The target is a UspA domain-containing protein.

Target sequence: MEKSRNTLLVTWDYTEMSENALLHAIRIGKHVNNNIRLVHIVEAAKVKNVLEKIENEFQEKIDELSKIYGYELQGIVLTGSIFKRIAEYANETDALMVIMGTHGIKGLQKYTGSWALKVIVGSSVPFLVIQDKPSSKDRFNSIVFPIDFKAENKEKLQWAIYLGKYFNSKVYLFKAPMTDKGLVKKVNRNLTFAVKFLIQNNLDYEIHTAKKSSKFARETLDFAIEKKADLILITTTKNISVADYLLGAPEQYIIANSNRIPVMCVNPRAAYINVGQFMWGSRSF

Starting binder: DEFEFTLTIESDDVEKLVLAILEAVDEVQDDFDGNDLTLTFDYRRNGKKVEFDFEFESKDEEDIFDAFDDLVDRLYEVLKELSQ

The predicted pose of the binder on its target:
């Protein structure tokens, strides 16, 4: 039976980076009791006449990893381009989230970030982007939650609550300092909403303020590093243009420069087909 | 032109206190809408003990003093209401 809303999808390419992604999935899965499915994607030209061999070798690896980590793992081999295919598969199976390692292109870290953004923008399923193994096998203590004037922070907040409740995490609300009075009111409204929601769910939190709005993405990263955060939650921007890429879109900047802190990217619209009844790990509003 | 002060307080109802202070800050910001004034704060908690670090910034020192007085008046009312 396909129970995809409880499924964590892990991109797998036989590298240390994909094993780090698996370790993050296992940490989450041990607390939430998720299904974990490793997805190995190969180009169609490379699978001519050898697909069954590739599938058999992958299943052997799945069995090995399941034994090593003491967790039942599933695997599937798909053909296609890795970024497009993983987003399509996640949507087709209604997966809870995709966990993927960022693979540096030799000498071009900015380009690698742009690739991740293309996949994330096209997905209705959240992406957890990682570079390193979890800081702790069992602990997930701190979530950085940037707040600005944009109205769609509800989706991020639901994810902070979901993860925070399972791990008893502290949420660091990190707010942008606005000088425009209309934007100040919008930030205050978003902050009050977040605080009320965290109180209702009995989560610990702190409120911190960036010094300059023009450096908000940079200050968010610096703050997360200072707090040794386990996660940064961001909302992705649809339709990233060539100009956004060249100017360093805020999402690209955070993903590319996260200093190995996991970044969870939530698309502001795609997760809420059934508002108030969407199952964020079995929770309804 | 900036001024900082810290409110450290113990409360049996931290959640109600925090929400009331968020409202007080919003009201001070409204009172000085149209002035060159920025009021921000940070919040930390350890059990029943909470700390609010307020920061006022303006090119006009009179606005800073007036906003500080406004905030203190509102904080007094918050604390009085909670102590009933």

All structures and binding effects here are computed predictions, not measurements.

Round 1 tries F32R+L37F. The binder's helical Phe32 grazes target Lys181, and its loop residue Leu37 makes a backbone hydrogen bond to that lysine. Is this variant expected to keep, gain or lose binding?

Prediction: Likely to lose binding. Arg32 finds no steady partner, Phe37 only brushes the lysine, and binder Asp26 and Gln29 lose hydrogen bonds to target Asn188. Those losses may outweigh a new salt bridge from binder Asp33 to target Lys185.

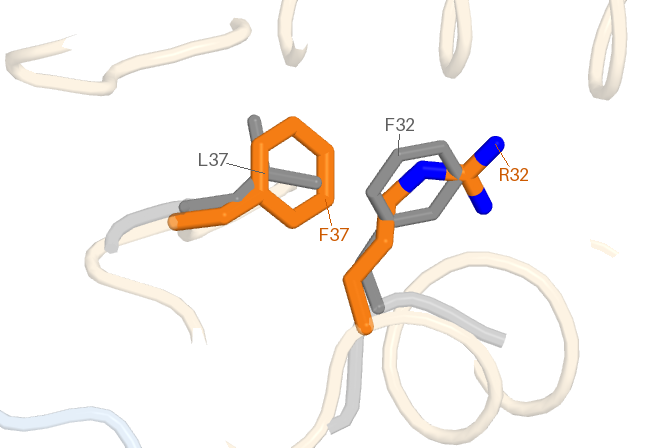
F32R+L37F, with the old binder overlaid on the new pose: old side chains are gray, new ones orange, and target residues, otherwise blue, too distant to appear. The close-ups each come from a single predicted structure, whose polar contacts are dashed; the text goes by what most predictions agree on, which may be fewer bonds.

Round 2 tries L19V+Q29W+T38F. On the binder's helix, Leu19 rests against target Lys196 and Ile199, and Gln29 hydrogen-bonds to Asn188; on its strand, Thr38 grazes target Thr179. Would these replacements compromise the binder's hold?

Prediction: Yes, likely severely. Trp29 and Phe38 both reach target Lys181 and Val184, but Val19 misses Ile199 and the Asn188 bonds disappear. Added aromatic packing seems a poor substitute.

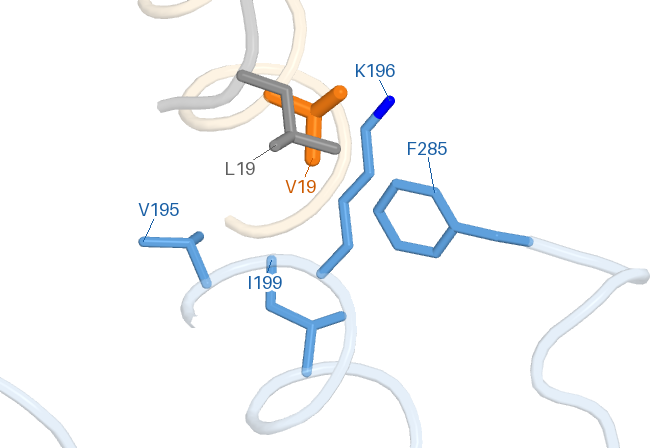
L19V beside target Val195, Lys196, Ile199 and Phe285.

Round 3 tries L22E+R44N. The binder's helical Leu22 contacts target Val195, and its strand residue Arg44 lies against target Glu206. Does this make a weaker binder?

Prediction: Yes, far weaker, with no reliable bound arrangement. Placing a charge against hydrophobic valine is a plausible cause, though R44N may contribute.

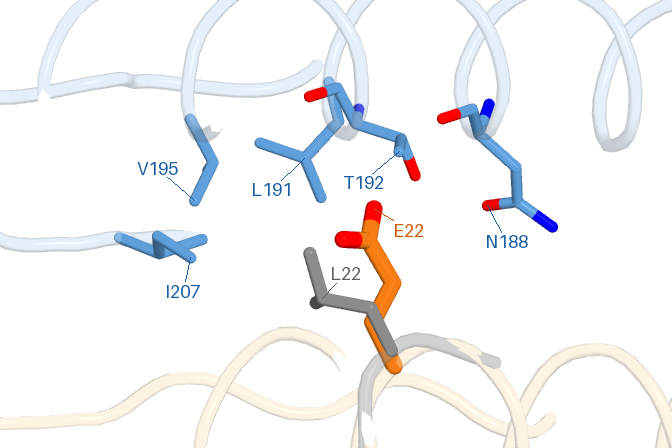
L22E overlaid on the earlier pose, with target Asn188, Leu191, Thr192, Val195 and Ile207.

Round 4 tries V18Q+L22S+D33E. Binder Val18 skims target Val195 and Tyr205, a helical turn from Leu22, while binder Asp33 touches target Lys181 from a loop. Would you call the result stronger or weaker?

Prediction: Much weaker, and the binder cannot be placed with confidence. Two polar side chains probably spoil the helix's hydrophobic face.

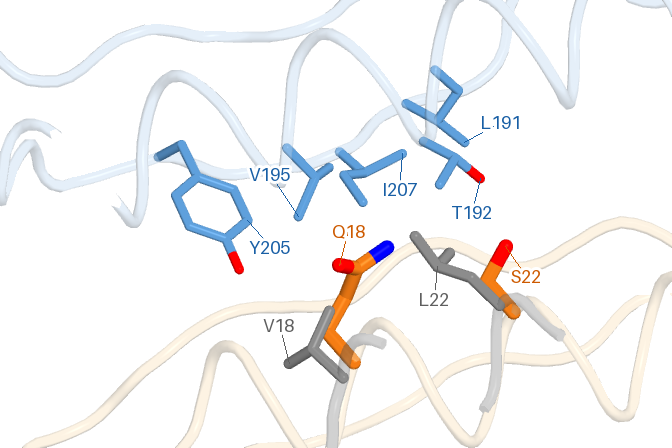
V18Q+L22S overlaid on the earlier pose, with target Leu191, Thr192, Val195, Tyr205 and Ile207.

Round 5 tries L22Y+F32M, replacing the binder's leucine against target Val195 and its phenylalanine near target Lys181. Should we expect binding to hold, rise or fall?

Prediction: Likely to fall sharply, with no dependable docking. Tyrosine may be too bulky here. Leu22 is never replaced alone, but charged, small and large substitutes all accompany steep losses, suggesting a snug hydrophobic fit.

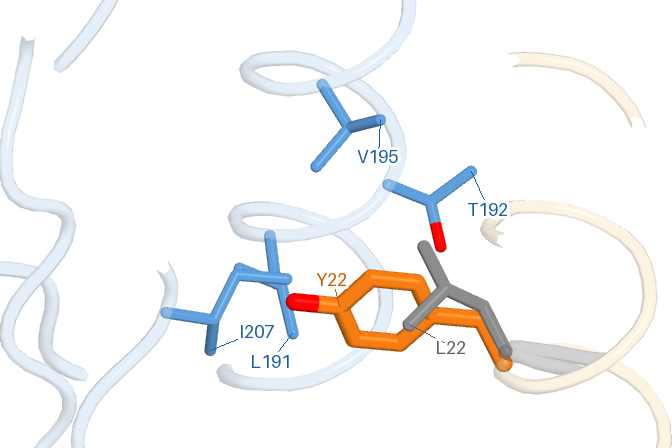
L22Y overlaid on the earlier pose, with target Leu191, Thr192, Val195 and Ile207.

Round 6 tries T38E+F41M on the binder's strand. Thr38 grazes target Thr179; Phe41 nestles against target Lys175, Leu191 and Ile207, with backbone hydrogen bonds to Lys175 and Thr209. Would this loosen the hold?

Prediction: Unlikely; it probably tightens, and this becomes the current lead. Glu38 settles against target Thr179 and binder Asp42 gains contact with target Ile207, though Met41 touches the target only lightly. The contacts do not clearly explain the gain, but glutamate may suit the lysine-rich surroundings.

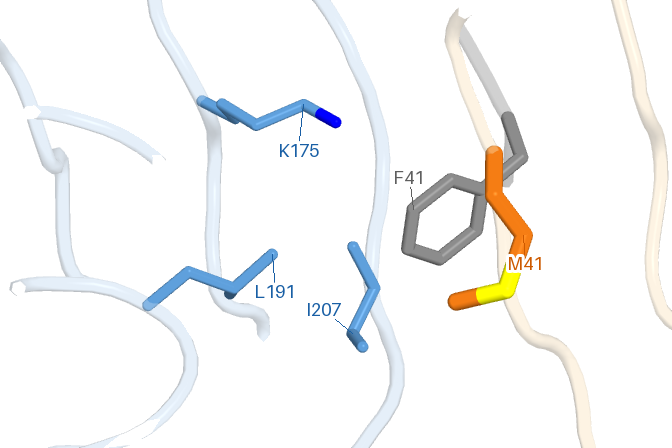
F41M beside target Lys175, Leu191 and Ile207.

Round 7 adds D13Y+N35T+Y43M. In the binder's loops, Asp13 has no steady target contact and Asn35 brushes target Lys181. Its strand residue Tyr43 lies along target Tyr205, Glu206 and Ile207, pairing backbones with the last. Is this a weaker binder?

Prediction: Stronger, in fact, and all three replacements join the current lead. Met43 preserves the tyrosine's contacts, Tyr13 and Thr35 add none, and binder Arg45 gains a backbone hydrogen bond to target Lys170, while binder Arg44 leaves target His208. Flexible methionine may help the strand settle, but no single replacement can take the credit.

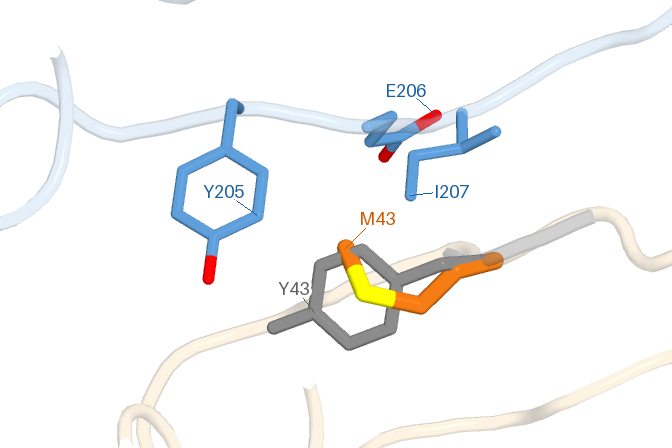
Y43M beside target Tyr205, Glu206 and Ile207.

Round 8 tries L19V+L37Y+R44H. Binder Leu19 now touches target Val195, Lys196 and Ile199; binder Leu37 and Arg44 still meet target Lys181 and Glu206, respectively. Is the result stronger or weaker than the current lead?

Prediction: Weaker. His44 adds target His208, but Tyr37 loses the backbone bond and Val19 keeps only target Lys196. As in round 2, valine seems too short to cover this patch.

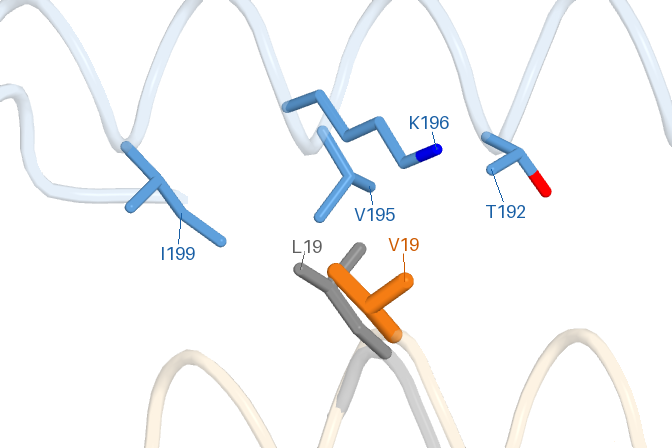
L19V beside target Thr192, Val195, Lys196 and Ile199.

Round 9 tries I9V+D26P+D33E. The binder's strand residue Ile9 has no steady target partner, its helical Asp26 bonds to target Lys185 and Asn188, and its Asp33 now only grazes target Lys181. Is the variant expected to keep, gain or lose binding?

Prediction: Likely to keep it, so the current lead stays. Val9 remains uninvolved, and Pro26 touches Asn188 without either bond. Glu33 forms a salt bridge to Lys185 and binder Glu15 and Arg45 hydrogen-bond to target Tyr205, perhaps compensating.

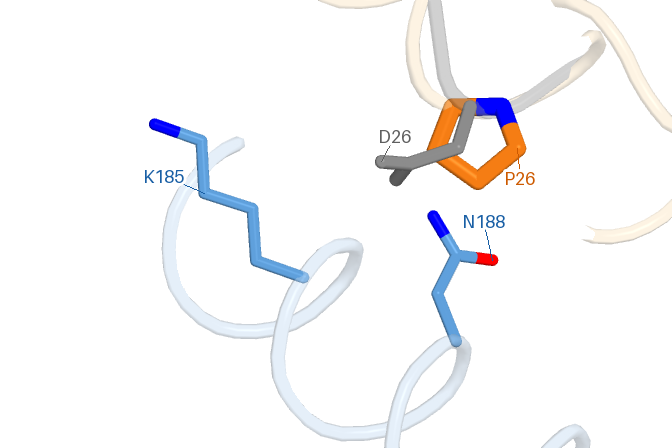
D26P beside target Lys185 and Asn188.

Round 10 tries D26P+D33E alone, replacing the same binder aspartates near target Lys181, Lys185 and Asn188. Would the pair compromise the hold?

Prediction: Unlikely; it probably stays about the same. Pro26 again touches Asn188 and Glu33 bridges to Lys185, though binder Asp30 loses its own bridge there. I9V apparently matters little, and the pair is not carried forward.

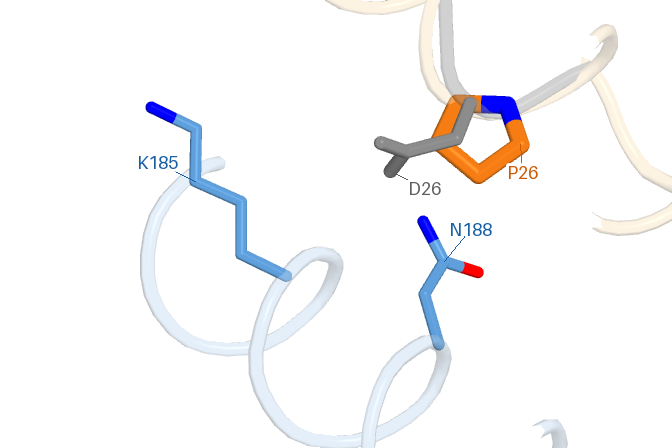
D26P with target Lys185 and Asn188.

Round 11 tries E15F+D36R+R45N. The binder's helical Glu15 touches target Ile199, and its loop residue Asp36 has no steady partner. Its Arg45 makes a backbone bond to target Lys170 and a salt bridge to Asp204. Does this weaken binding?

Prediction: Yes, greatly, and the binder shifts. Phe15 moves to target Tyr205, Arg36 bonds to the backbone of target Met178 and Thr179, and Asn45 disengages. Losing that strand anchor and the helix's bonds to target Asn188 probably outweighs new salt bridges elsewhere.

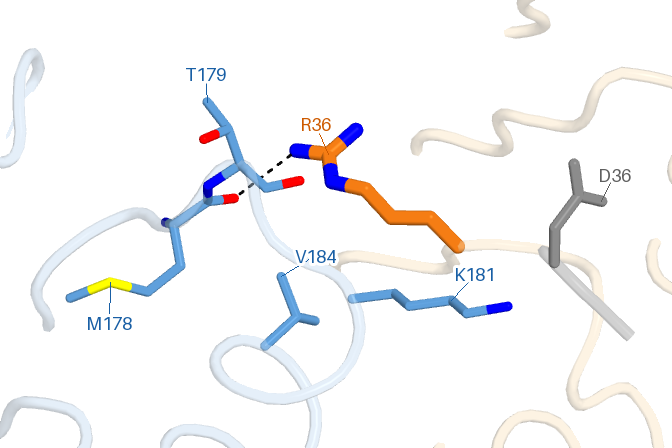
D36R, with the old binder overlaid on the new pose, beside target Met178, Thr179, Lys181 and Val184.

Round 12 tries D36Y+E38Q+M43W. Binder Asp36 is unengaged, Glu38 now just brushes target Thr179, and Met43 lines the target strand from Tyr205 to Ile207. Would you expect a stronger or weaker binder?

Prediction: Far weaker, with no trustworthy placement. Tryptophan may crowd the paired strands in a way tyrosine and methionine do not, and removing two negative charges could also hurt.

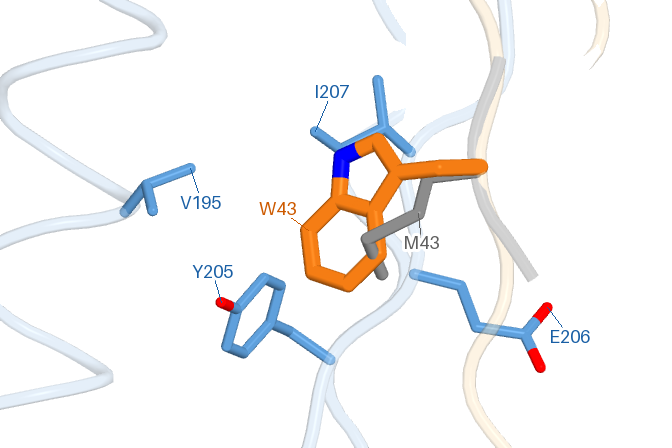
M43W overlaid on the earlier pose, with target Val195, Tyr205, Glu206 and Ile207.

Round 13 tries T35S+M41D+M43Y. Binder Thr35 skims target Lys181, Met41 makes a backbone bond to target Lys175, and Met43 pairs with target Ile207. Is binding likely to hold, rise or fall?

Prediction: Likely to fall steeply, with no convincing complex. Earlier designs accommodate Tyr43 and T35S is conservative, so suspicion falls on Asp41, which puts a charge where hydrophobic phenylalanine and methionine both fit.

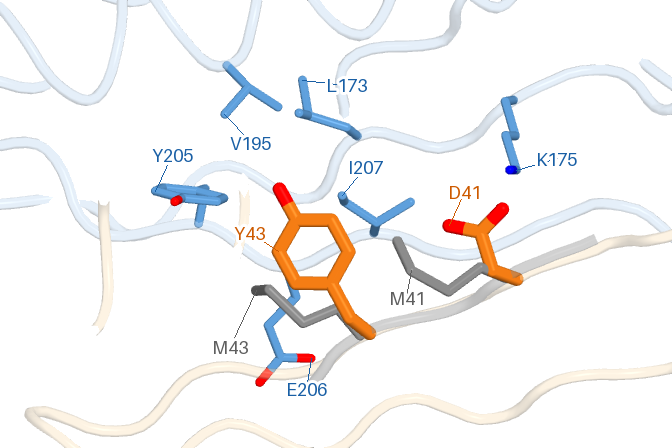
M41D+M43Y overlaid on the earlier pose, with target Leu173, Lys175, Val195, Tyr205, Glu206 and Ile207.

Round 14 tries D33E+K80E. Binder Asp33 grazes target Lys181, while Lys80, on the binder's second helix, makes no lasting target contact. Would this loosen the hold?

Prediction: Unlikely; it probably changes little, and the current lead stays. The longer Glu33 rests more fully on Lys181 and Glu80 remains unengaged, apparently too small a difference to matter.

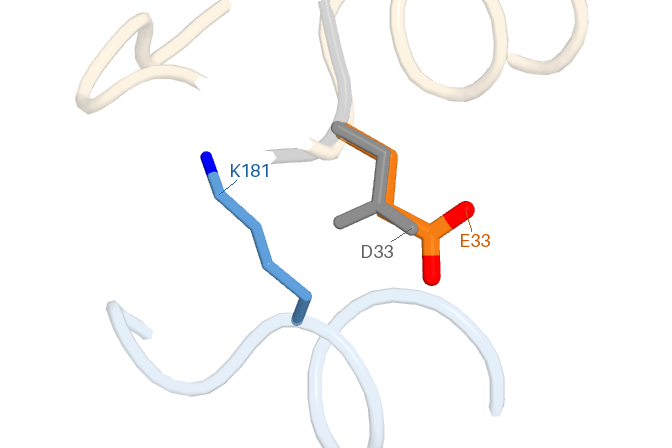
D33E beside target Lys181.

Round 15 tries D33R+D36E+E38D. Binder Asp33 and Glu38 lightly touch target Lys181 and Thr179, respectively, and binder Asp36 has no steady partner. Is the result stronger or weaker?

Prediction: Neither; it is comparable, and the current lead stays. Around target Lys181, Arg33 packs, Glu36 brushes past and Asp38 forms a salt bridge, while binder Asp42 loses target Ile207. This edge seems tolerant, even of a charge reversal.

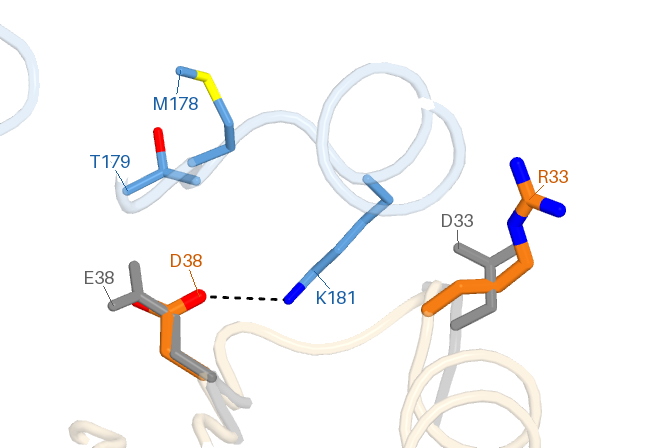
D33R+E38D beside target Met178, Thr179 and Lys181.

The best design overall comes from round 7. It carries D13Y+N35T+T38E+F41M+Y43M and is predicted to bind far better than the start.

Final binder: DEFEFTLTIESDYVEKLVLAILEAVDEVQDDFDGTDLELTMDMRRNGKKVEFDFEFESKDEEDIFDAFDDLVDRLYEVLKELSQ

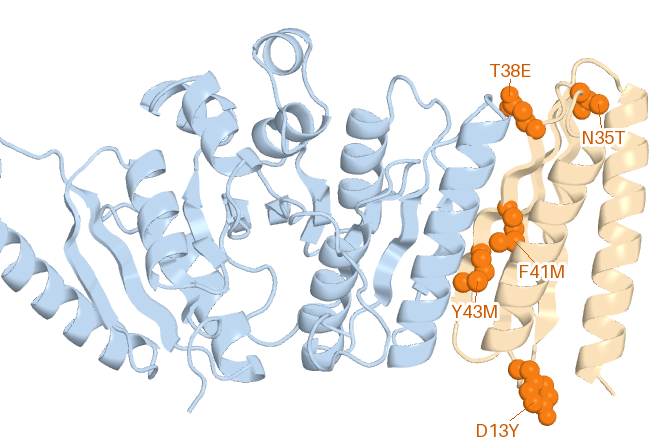
The final complex, with the target pale blue, the binder pale orange and side chains that differ from the start as orange spheres.

For this target, the predictions favor a binder that presents a strand and a helix together. Binder positions 40 to 45 run along the target strand around Ile207. Methionines at 41 and 43 feature in the best design, though each arrives with other replacements. Binder Asp42 hydrogen-bonds to target Thr209, and binder Arg45 pairs with target Asp204.

On the binder's helix, the predictions favor hydrophobic Val18, Leu19 and Leu22 against the patch around target Val195, followed by acidic or polar side chains at 26, 29 and 30 facing target Lys185 and Asn188. Binder position 33 is permissive, and 26 accepts proline alongside Glu33. The changes to avoid, all inferred from combined replacements, are polar or bulky residues at 22, a shorter side chain at 19, aromatics at 37, aspartate at 41, tryptophan at 43 and the loss of arginine at 45.